Biochemist: A phenylalanine stands out among the arginines at this site on an AB hydrolase-1 domain-containing protein from Actinomycetes. We have a 94-residue minibinder to edit.

Target: MERITAPDGATIVLHSTGSGPDIVVVHGGGVTIGIYRRLASKLADRFTVHLYNRRGREDAGPRKEPYTFDQDIDDLGAVLEHTGARNVIGHSSGGFIALRAALRMPIDRLALYDAAVSIDGEFPMEWLDAARQAAQDGDLARSMAITTAGLNTHSPAARLPLGVRVAICRAFLRTPIGRTMGNLLAQTLDETNQVRLHDGPADPWSAVQAEVLLTYGAGGPPYYVGLNETLAHALPHARVLPIPRSGHDGLNRAPSRLVEPLAEFFAAPVNRERTSQL

Starting binder: SQIEKDHEIVKGVAAKALEKLKKDPSIVRHEDEAAFAADVFFVAMLDPEDGVFSKDPGSLKELLELMLSGAETDEEKEEIKEDFEFYLDLLIDD

Predicted structure:
Amino acid sequence: MERITAPDGATIVLHSTGSGPDIVVVHGGGVTIGIYRRLASKLADRFTVHLYNRRGREDAGPRKEPYTFDQDIDDLGAVLEHTGARNVIGHSSGGFIALRAALRMPIDRLALYDAAVSIDGEFPMEWLDAARQAAQDGDLARSMAITTAGLNTHSPAARLPLGVRVAICRAFLRTPIGRTMGNLLAQTLDETNQVRLHDGPADPWSAVQAEVLLTYGAGGPPYYVGLNETLAHALPHARVLPIPRSGHDGLNRAPSRLVEPLAEFFAAPVNRERTSQL
Amino acid sequence: SQIEKDHEIVKGVAAKALEKLKKDPSIVRHEDEAAFAADVFFVAMLDPEDGVFSKDPGSLKELLELMLSGAETDEEKEEIKEDFEFYLDLLIDD
């Protein structure tokens, strides 16, 4: 593992595995790098996979207040400069961070999974204020129940009565992953608010120079279909690949039907025209 | 108590999810049911007696065997095993 100092002095701890071309992973909200071990392991025979915790968790430096995604984007920039990497995988909020980074720093290939990008209000946010209020009230189970139903609009579990969902979330909060997500919930809601504040038209994404592979869990909520289609039309060099039998944690489960297309995407020859421009 | 009320609710949800899985194990393979399959893993692993996830090896083995009965190919069976291990690592203390 290596230590990197962010531009504002915060510590970034880089955990690298494998050999070959570099790939940097930007993780989603509410988690740490531990749940990406399967993905890293399945890519490690072909790539050097770099994992790092985003601010405010485990071995990462603290968030600087007021929080914006700019801190995360600057941290990714420091990691890319240190490693020389030009390949990035972004998951959920980490997908938004990586896509923003691609507007202002060299990235050759960017793969996204369930990227949290709101275009013309298409990402569902109606639940966010209620979830934030519940967290402020100290009711993590209710906050989590509101959040999970809000993000998983297609799920039969989201249609259960709130009291039932809260009871389930209280049990979940006692598990290893549930404790982590609970401890990070306020930060996750801050990140979701950043996605809301960056809602806008698709046009600015036309400035992204990177080759982009847009993936999402086909078994997930339908709003990813429209979002990824809209992004693909705006991005100059993009294609869409739905991942069968997968939800939001599909990147963490790392099935071969996702991993192999990712490996092929990152192994592809560099576009000579785009390389001459960089 | 709230803990006892939660345990009764969780017990009921877990029993219903398990019943659905027993009636149609193939739901573990349906594209439309990917999010439901994840919810079934989560809920079916809850221990109704304690309101926490089951650590009993016999109960976990029975659940895995039931899920494997929904698979048609060796590839599907391997994926189910990998997913089962993934969720065990997330939900159960070492």

Structural biologist: All the structures and binding changes here are computed, not measured. Each step is compared with the baseline, the best design so far.

Biochemist: Binder F36 has no steady contact, while E82 forms salt bridges with target R38 and K42. Would F36M/E82D be a stronger or weaker candidate?

Structural biologist: Neither; it is predicted to be equivalent. M36 grazes target P156, and the shorter D82 keeps only a backbone hydrogen bond to R38, so those bridges may be dispensable. The baseline stays.

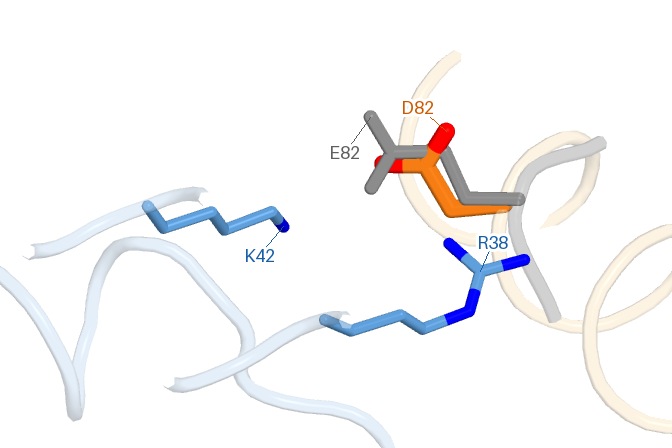
E82D beside target R38 and K42, with the old side chain gray, the new one orange and target residues blue. Only one of the repeated predictions is pictured each time, with dashes for its possible hydrogen bonds; the text counts only contacts that most of the models share.

Biochemist: Binder D83 pairs with target R253; L90 packs on target I177, their backbones hydrogen-bonded. What does D83M/L90R do to affinity?

Structural biologist: Lowers it sharply, in the prediction. The pose shifts, and both the salt bridge and that hydrogen bond go. R90 lies against target I35 and I177, probably poor company for a charge, though either edit could be responsible.

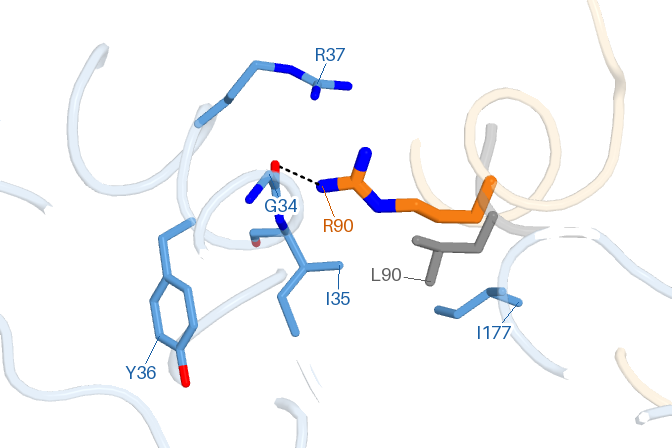
L90R with target I35, Y36, R37 and I177.

Biochemist: Binder L46 rests on target A171. How does L46T/L90I affect the favourability of binding?

Structural biologist: The computed favourability hardly moves. T46 loses its contact, while I90 preserves both interactions with target I177, suggesting that another aliphatic side chain serves there.

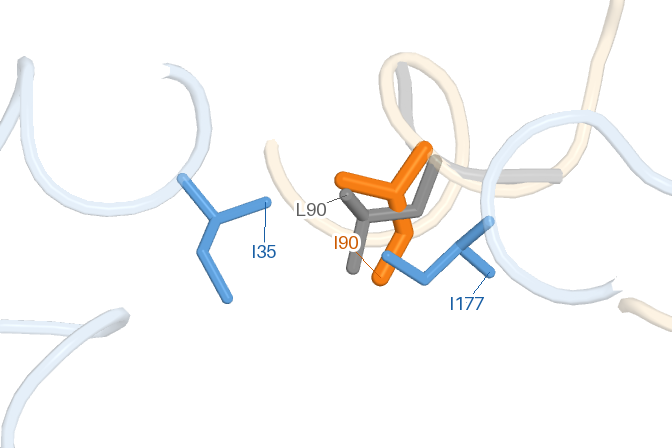
L90I with target I35 and I177.

Biochemist: Binder R29 and A35 just brush target R245 and G219, respectively. What would you expect from R29S/A35L?

Structural biologist: Probably nothing. S29 still brushes R245 and L35 finds no steady partner, so both seem peripheral.

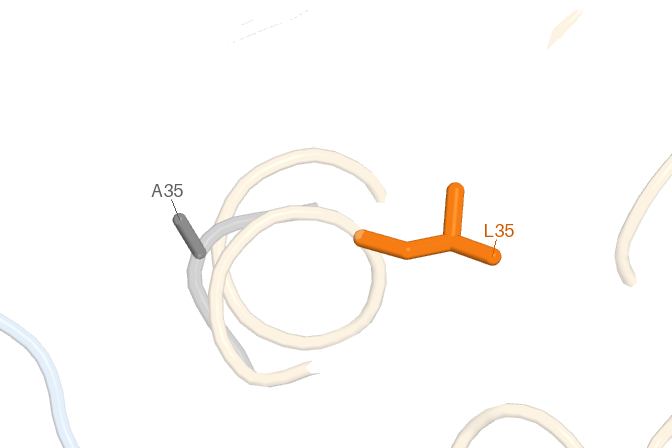
A35L, with the old binder laid onto the new pose and no target residue close enough to draw.

Biochemist: Binder V52 has no steady partner, and L91 packs on target F172 and T175. Is V52F/L91F stronger or weaker?

Structural biologist: About equal, as modelled. F52 reaches target T175, and F91 sits on F172 and I177. This greasy patch apparently accepts a ring without rewarding it.

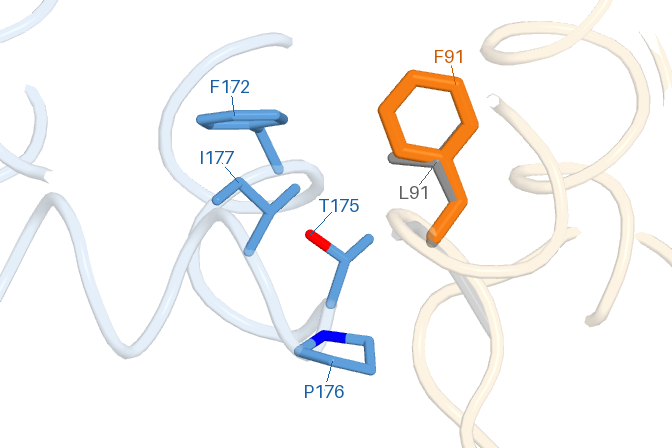
L91F with target F172, T175, P176 and I177.

Biochemist: Binder H30 grazes target R245; D93 touches target P176 and pairs with R179. Tell me what H30N/D93E does to affinity.

Structural biologist: Leaves the predicted affinity about the same. N30 has no steady contact, and E93 keeps the charge and both partners.

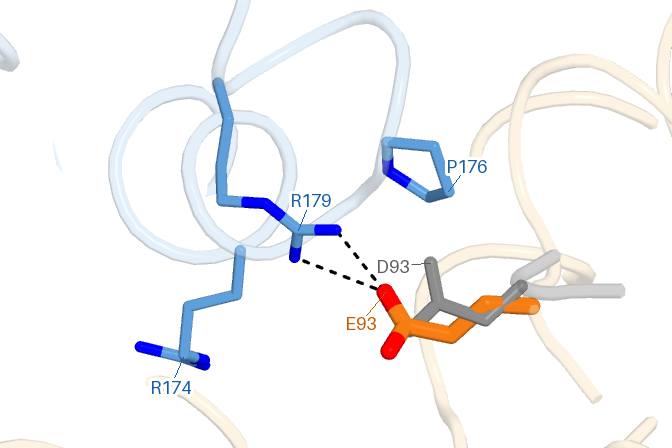
D93E with target R174, P176 and R179.

Biochemist: Next is A35E/S54T, where binder A35 skims target G219 and S54 has no steady contact. Does binding become more favourable or less?

Structural biologist: It is essentially unaffected in the model. E35 only skims target H154 and G219, and T54 remains unengaged.

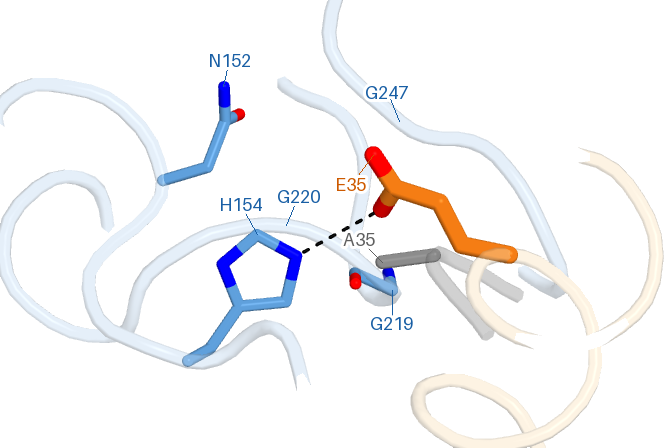
A35E with target N152, H154, G219, G220 and G247.

Biochemist: Binder D6 packs on target A167 and R170, forming a salt bridge with the latter. What should D6H/E82P do, with E82's bridges also involved?

Structural biologist: Probably weaken binding greatly. H6 retains only A167, binder Q2 also leaves R170, and P82 has no salt bridges. Since E82D gives those up harmlessly, I suspect the lost R170 pairing or proline distorting the binder's helix.

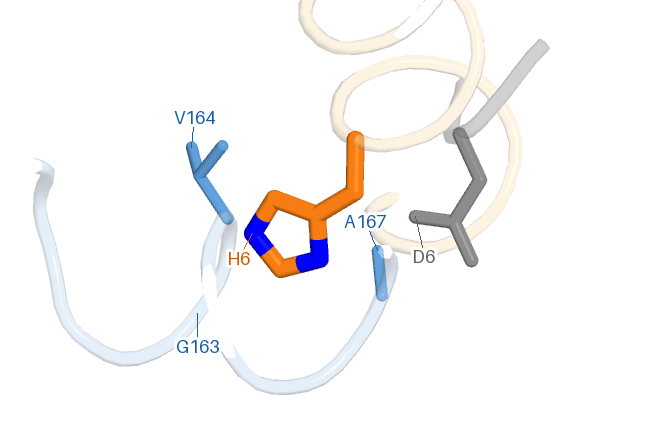
D6H near target G163, V164 and A167, with the old binder laid onto the new pose.

Biochemist: Binder E31 lightly touches target A218, G219, P244 and R245; V52 has no steady partner. What sort of candidate is E31M/V52F?

Structural biologist: An equivalent one, by prediction. Neither new side chain holds a contact, so F52's earlier touch on target T175 looks unreliable.

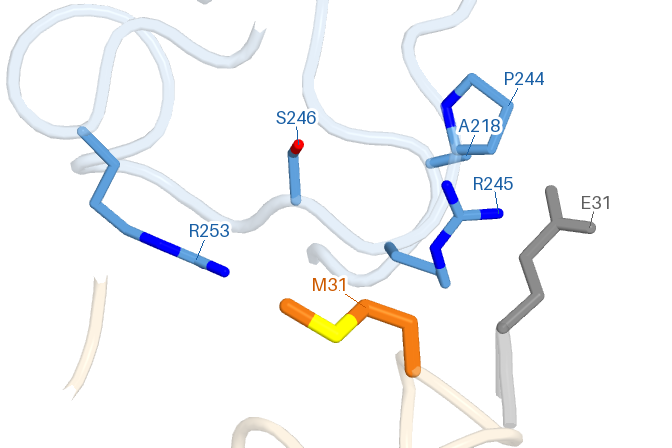
E31M with target A218, P244, R245, S246 and R253.

Biochemist: Binder F86 lies against target R38, N252 and R253, and E82 pairs with R38 and K42. What does E82Q/F86V do to affinity?

Structural biologist: Lowers it, the model says. Q82 touches R38 without salt bridges, and V86 reaches only R38. Given E82D, losing the broad ring is the likelier cause, though it isn't isolated.

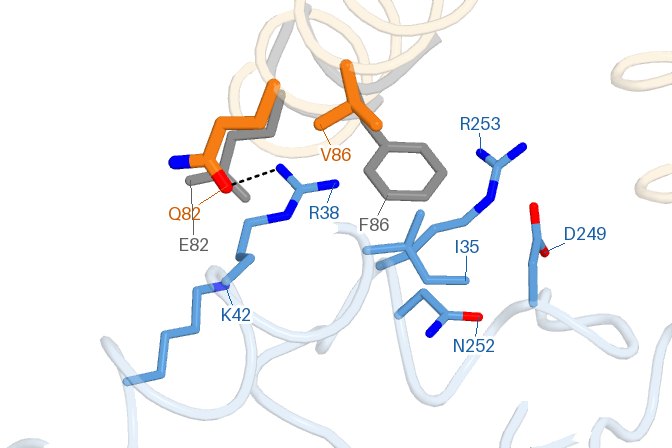
E82Q/F86V with target R38, K42, N252 and R253.

Biochemist: Binder A35 borders target G219, and F53 has no steady contact. How is binding affected by A35E/F53L?

Structural biologist: No real change is predicted. Neither replacement engages the target, which probably explains it.

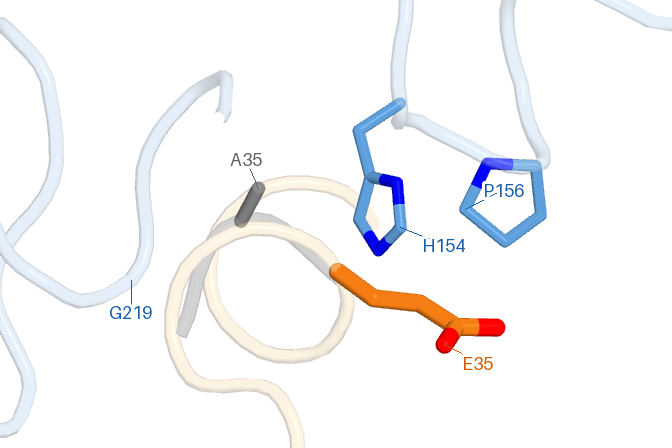
A35E with target H154, P156 and G219.

Biochemist: Binder F42 packs on target I168 and F172, and L91 on F172 and T175. What would you expect of F42L/L91F?

Structural biologist: Probably no difference. L42 loses its contacts, but F91 keeps both of its own, so target F172 remains covered.

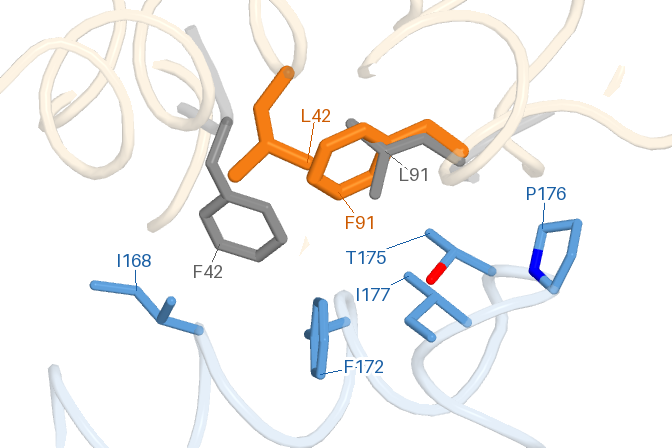
F42L/L91F with target I168, F172, T175 and I177.

Biochemist: Binder A34 sits against target R245 and S246, while F53 has no steady partner. Would A34G/F53N be stronger or weaker?

Structural biologist: Neither, it is predicted. Neither new residue holds a contact, and binder M45 picks up target T175. The alanine's packing seems expendable.

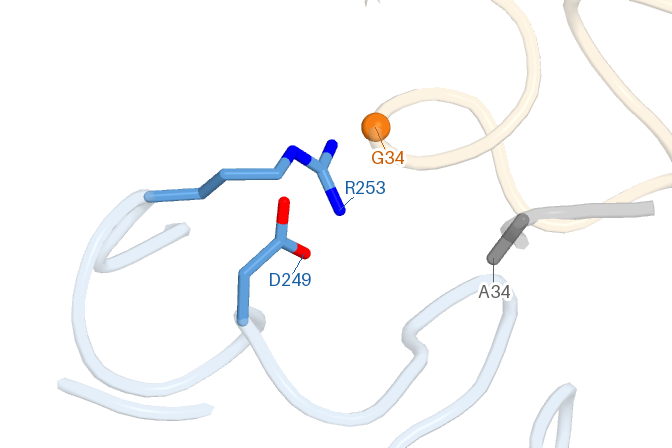
A34G near target D249 and R253, with the old binder laid onto the new pose.

Biochemist: F86R/L91E changes the binder's ring on target R38, N252 and R253 and its leucine on F172 and T175. What happens to affinity?

Structural biologist: The predicted affinity falls steeply, and no trustworthy pose emerges. Plausibly, arginine is repelled by the target's arginines and glutamate suits the greasy patch poorly, but I cannot separate them.

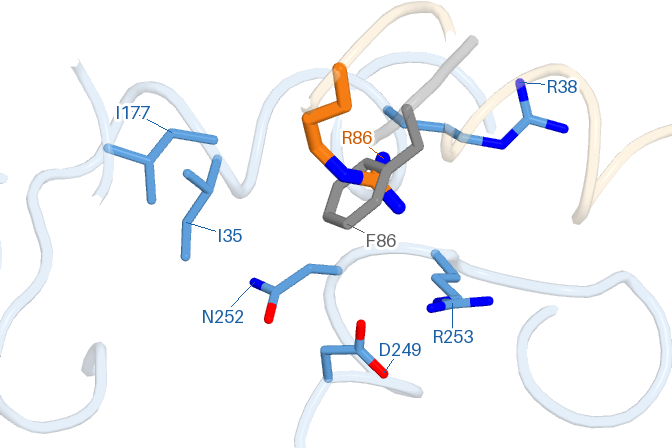
F86R with target R38, I177, D249, N252 and R253.

Biochemist: Binder D39 barely reaches target S155 and A157, and V43 has no steady contact. How does D39M/V43L affect favourability?

Structural biologist: The computed favourability goes up. M39 and L43 both pack on target F172, which binder F42 leaves, and binder E31 settles against target R245 and S246. Longer nonpolar side chains probably bury the ring better, although neither edit is tested alone. This becomes the baseline.

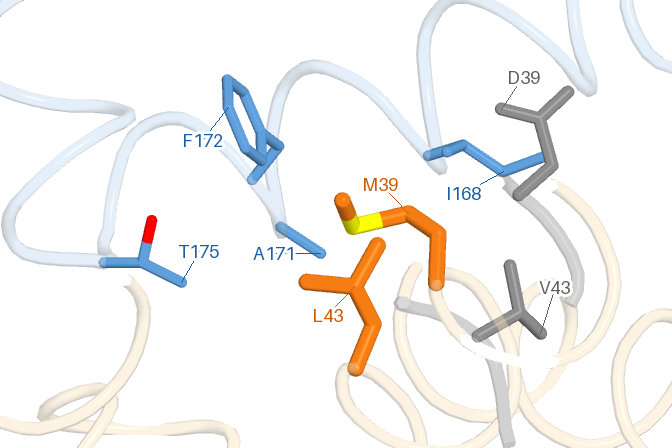
D39M/V43L with target I168, A171, F172 and T175.

Biochemist: In that baseline, binder H30 lacks steady contacts, while Y87 hydrogen-bonds to target D249 and R253 and packs on R253. What should H30N/Y87W do?

Structural biologist: Probably strengthen binding. N30 hydrogen-bonds to the backbone of target G219, and binder E31 gains a backbone bond with target R245. W87 keeps only the packing on R253, and binder D83 loses its bridge there. H30N appears neutral in its earlier pairing, which hints at the larger ring, but the background differs. Both edits join the baseline.

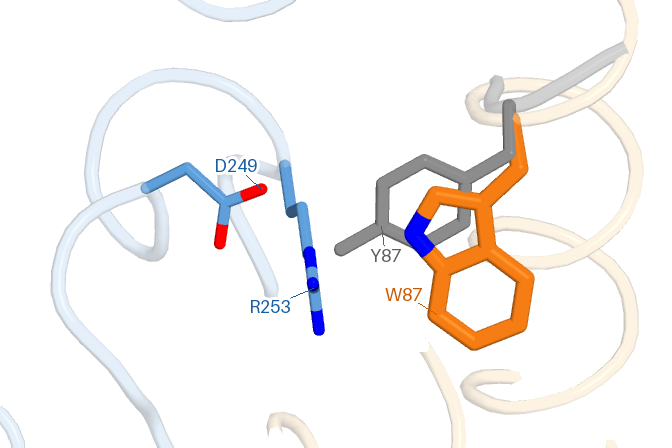
Y87W with target D249 and R253.

Biochemist: Binder E33 now touches target P156 and pairs with R159, and F36 packs on P156, A157 and L160. Is E33D/F36W stronger or weaker?

Structural biologist: Weaker, according to the prediction, so the baseline holds. D33 loses the salt bridge, and W36 trades P156 for target I168. The shorter acid or the bulkier ring could be responsible.

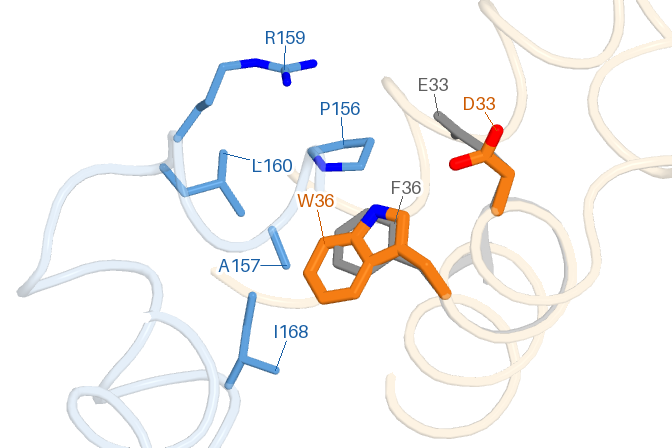
E33D/F36W with target P156, A157, R159, L160 and I168.

Biochemist: Which design comes out best overall?

Structural biologist: The one carrying H30N/D39M/V43L/Y87W, predicted to bind far better than the start, with a confidently modelled interface.

Final binder: SQIEKDHEIVKGVAAKALEKLKKDPSIVRNEDEAAFAAMVFFLAMLDPEDGVFSKDPGSLKELLELMLSGAETDEEKEEIKEDFEFWLDLLIDD

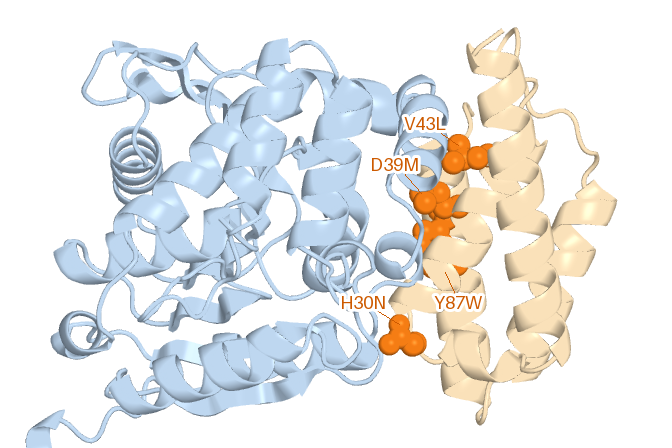
The final complex, with the target pale blue, the binder pale orange and side chains differing from the start as orange spheres.

Biochemist: So what does this target want?

Structural biologist: The predictions favor nonpolar cover for target F172 and I177: binder M39 and L43, leucine or isoleucine at 90, and leucine or phenylalanine at 91. They favor aromatics at binder 86 and 87 against target R253, and retaining binder D6, E33 and D83 near target R170, R159 and R253, though D83's bridge can lapse. Binder N30 suits the target backbone at G219, and F36 fits against P156 to L160. On evidence from paired edits, they disfavor charges at binder 86, 90 or 91, a small side chain at 86, proline at 82, and shortening E33 while enlarging F36.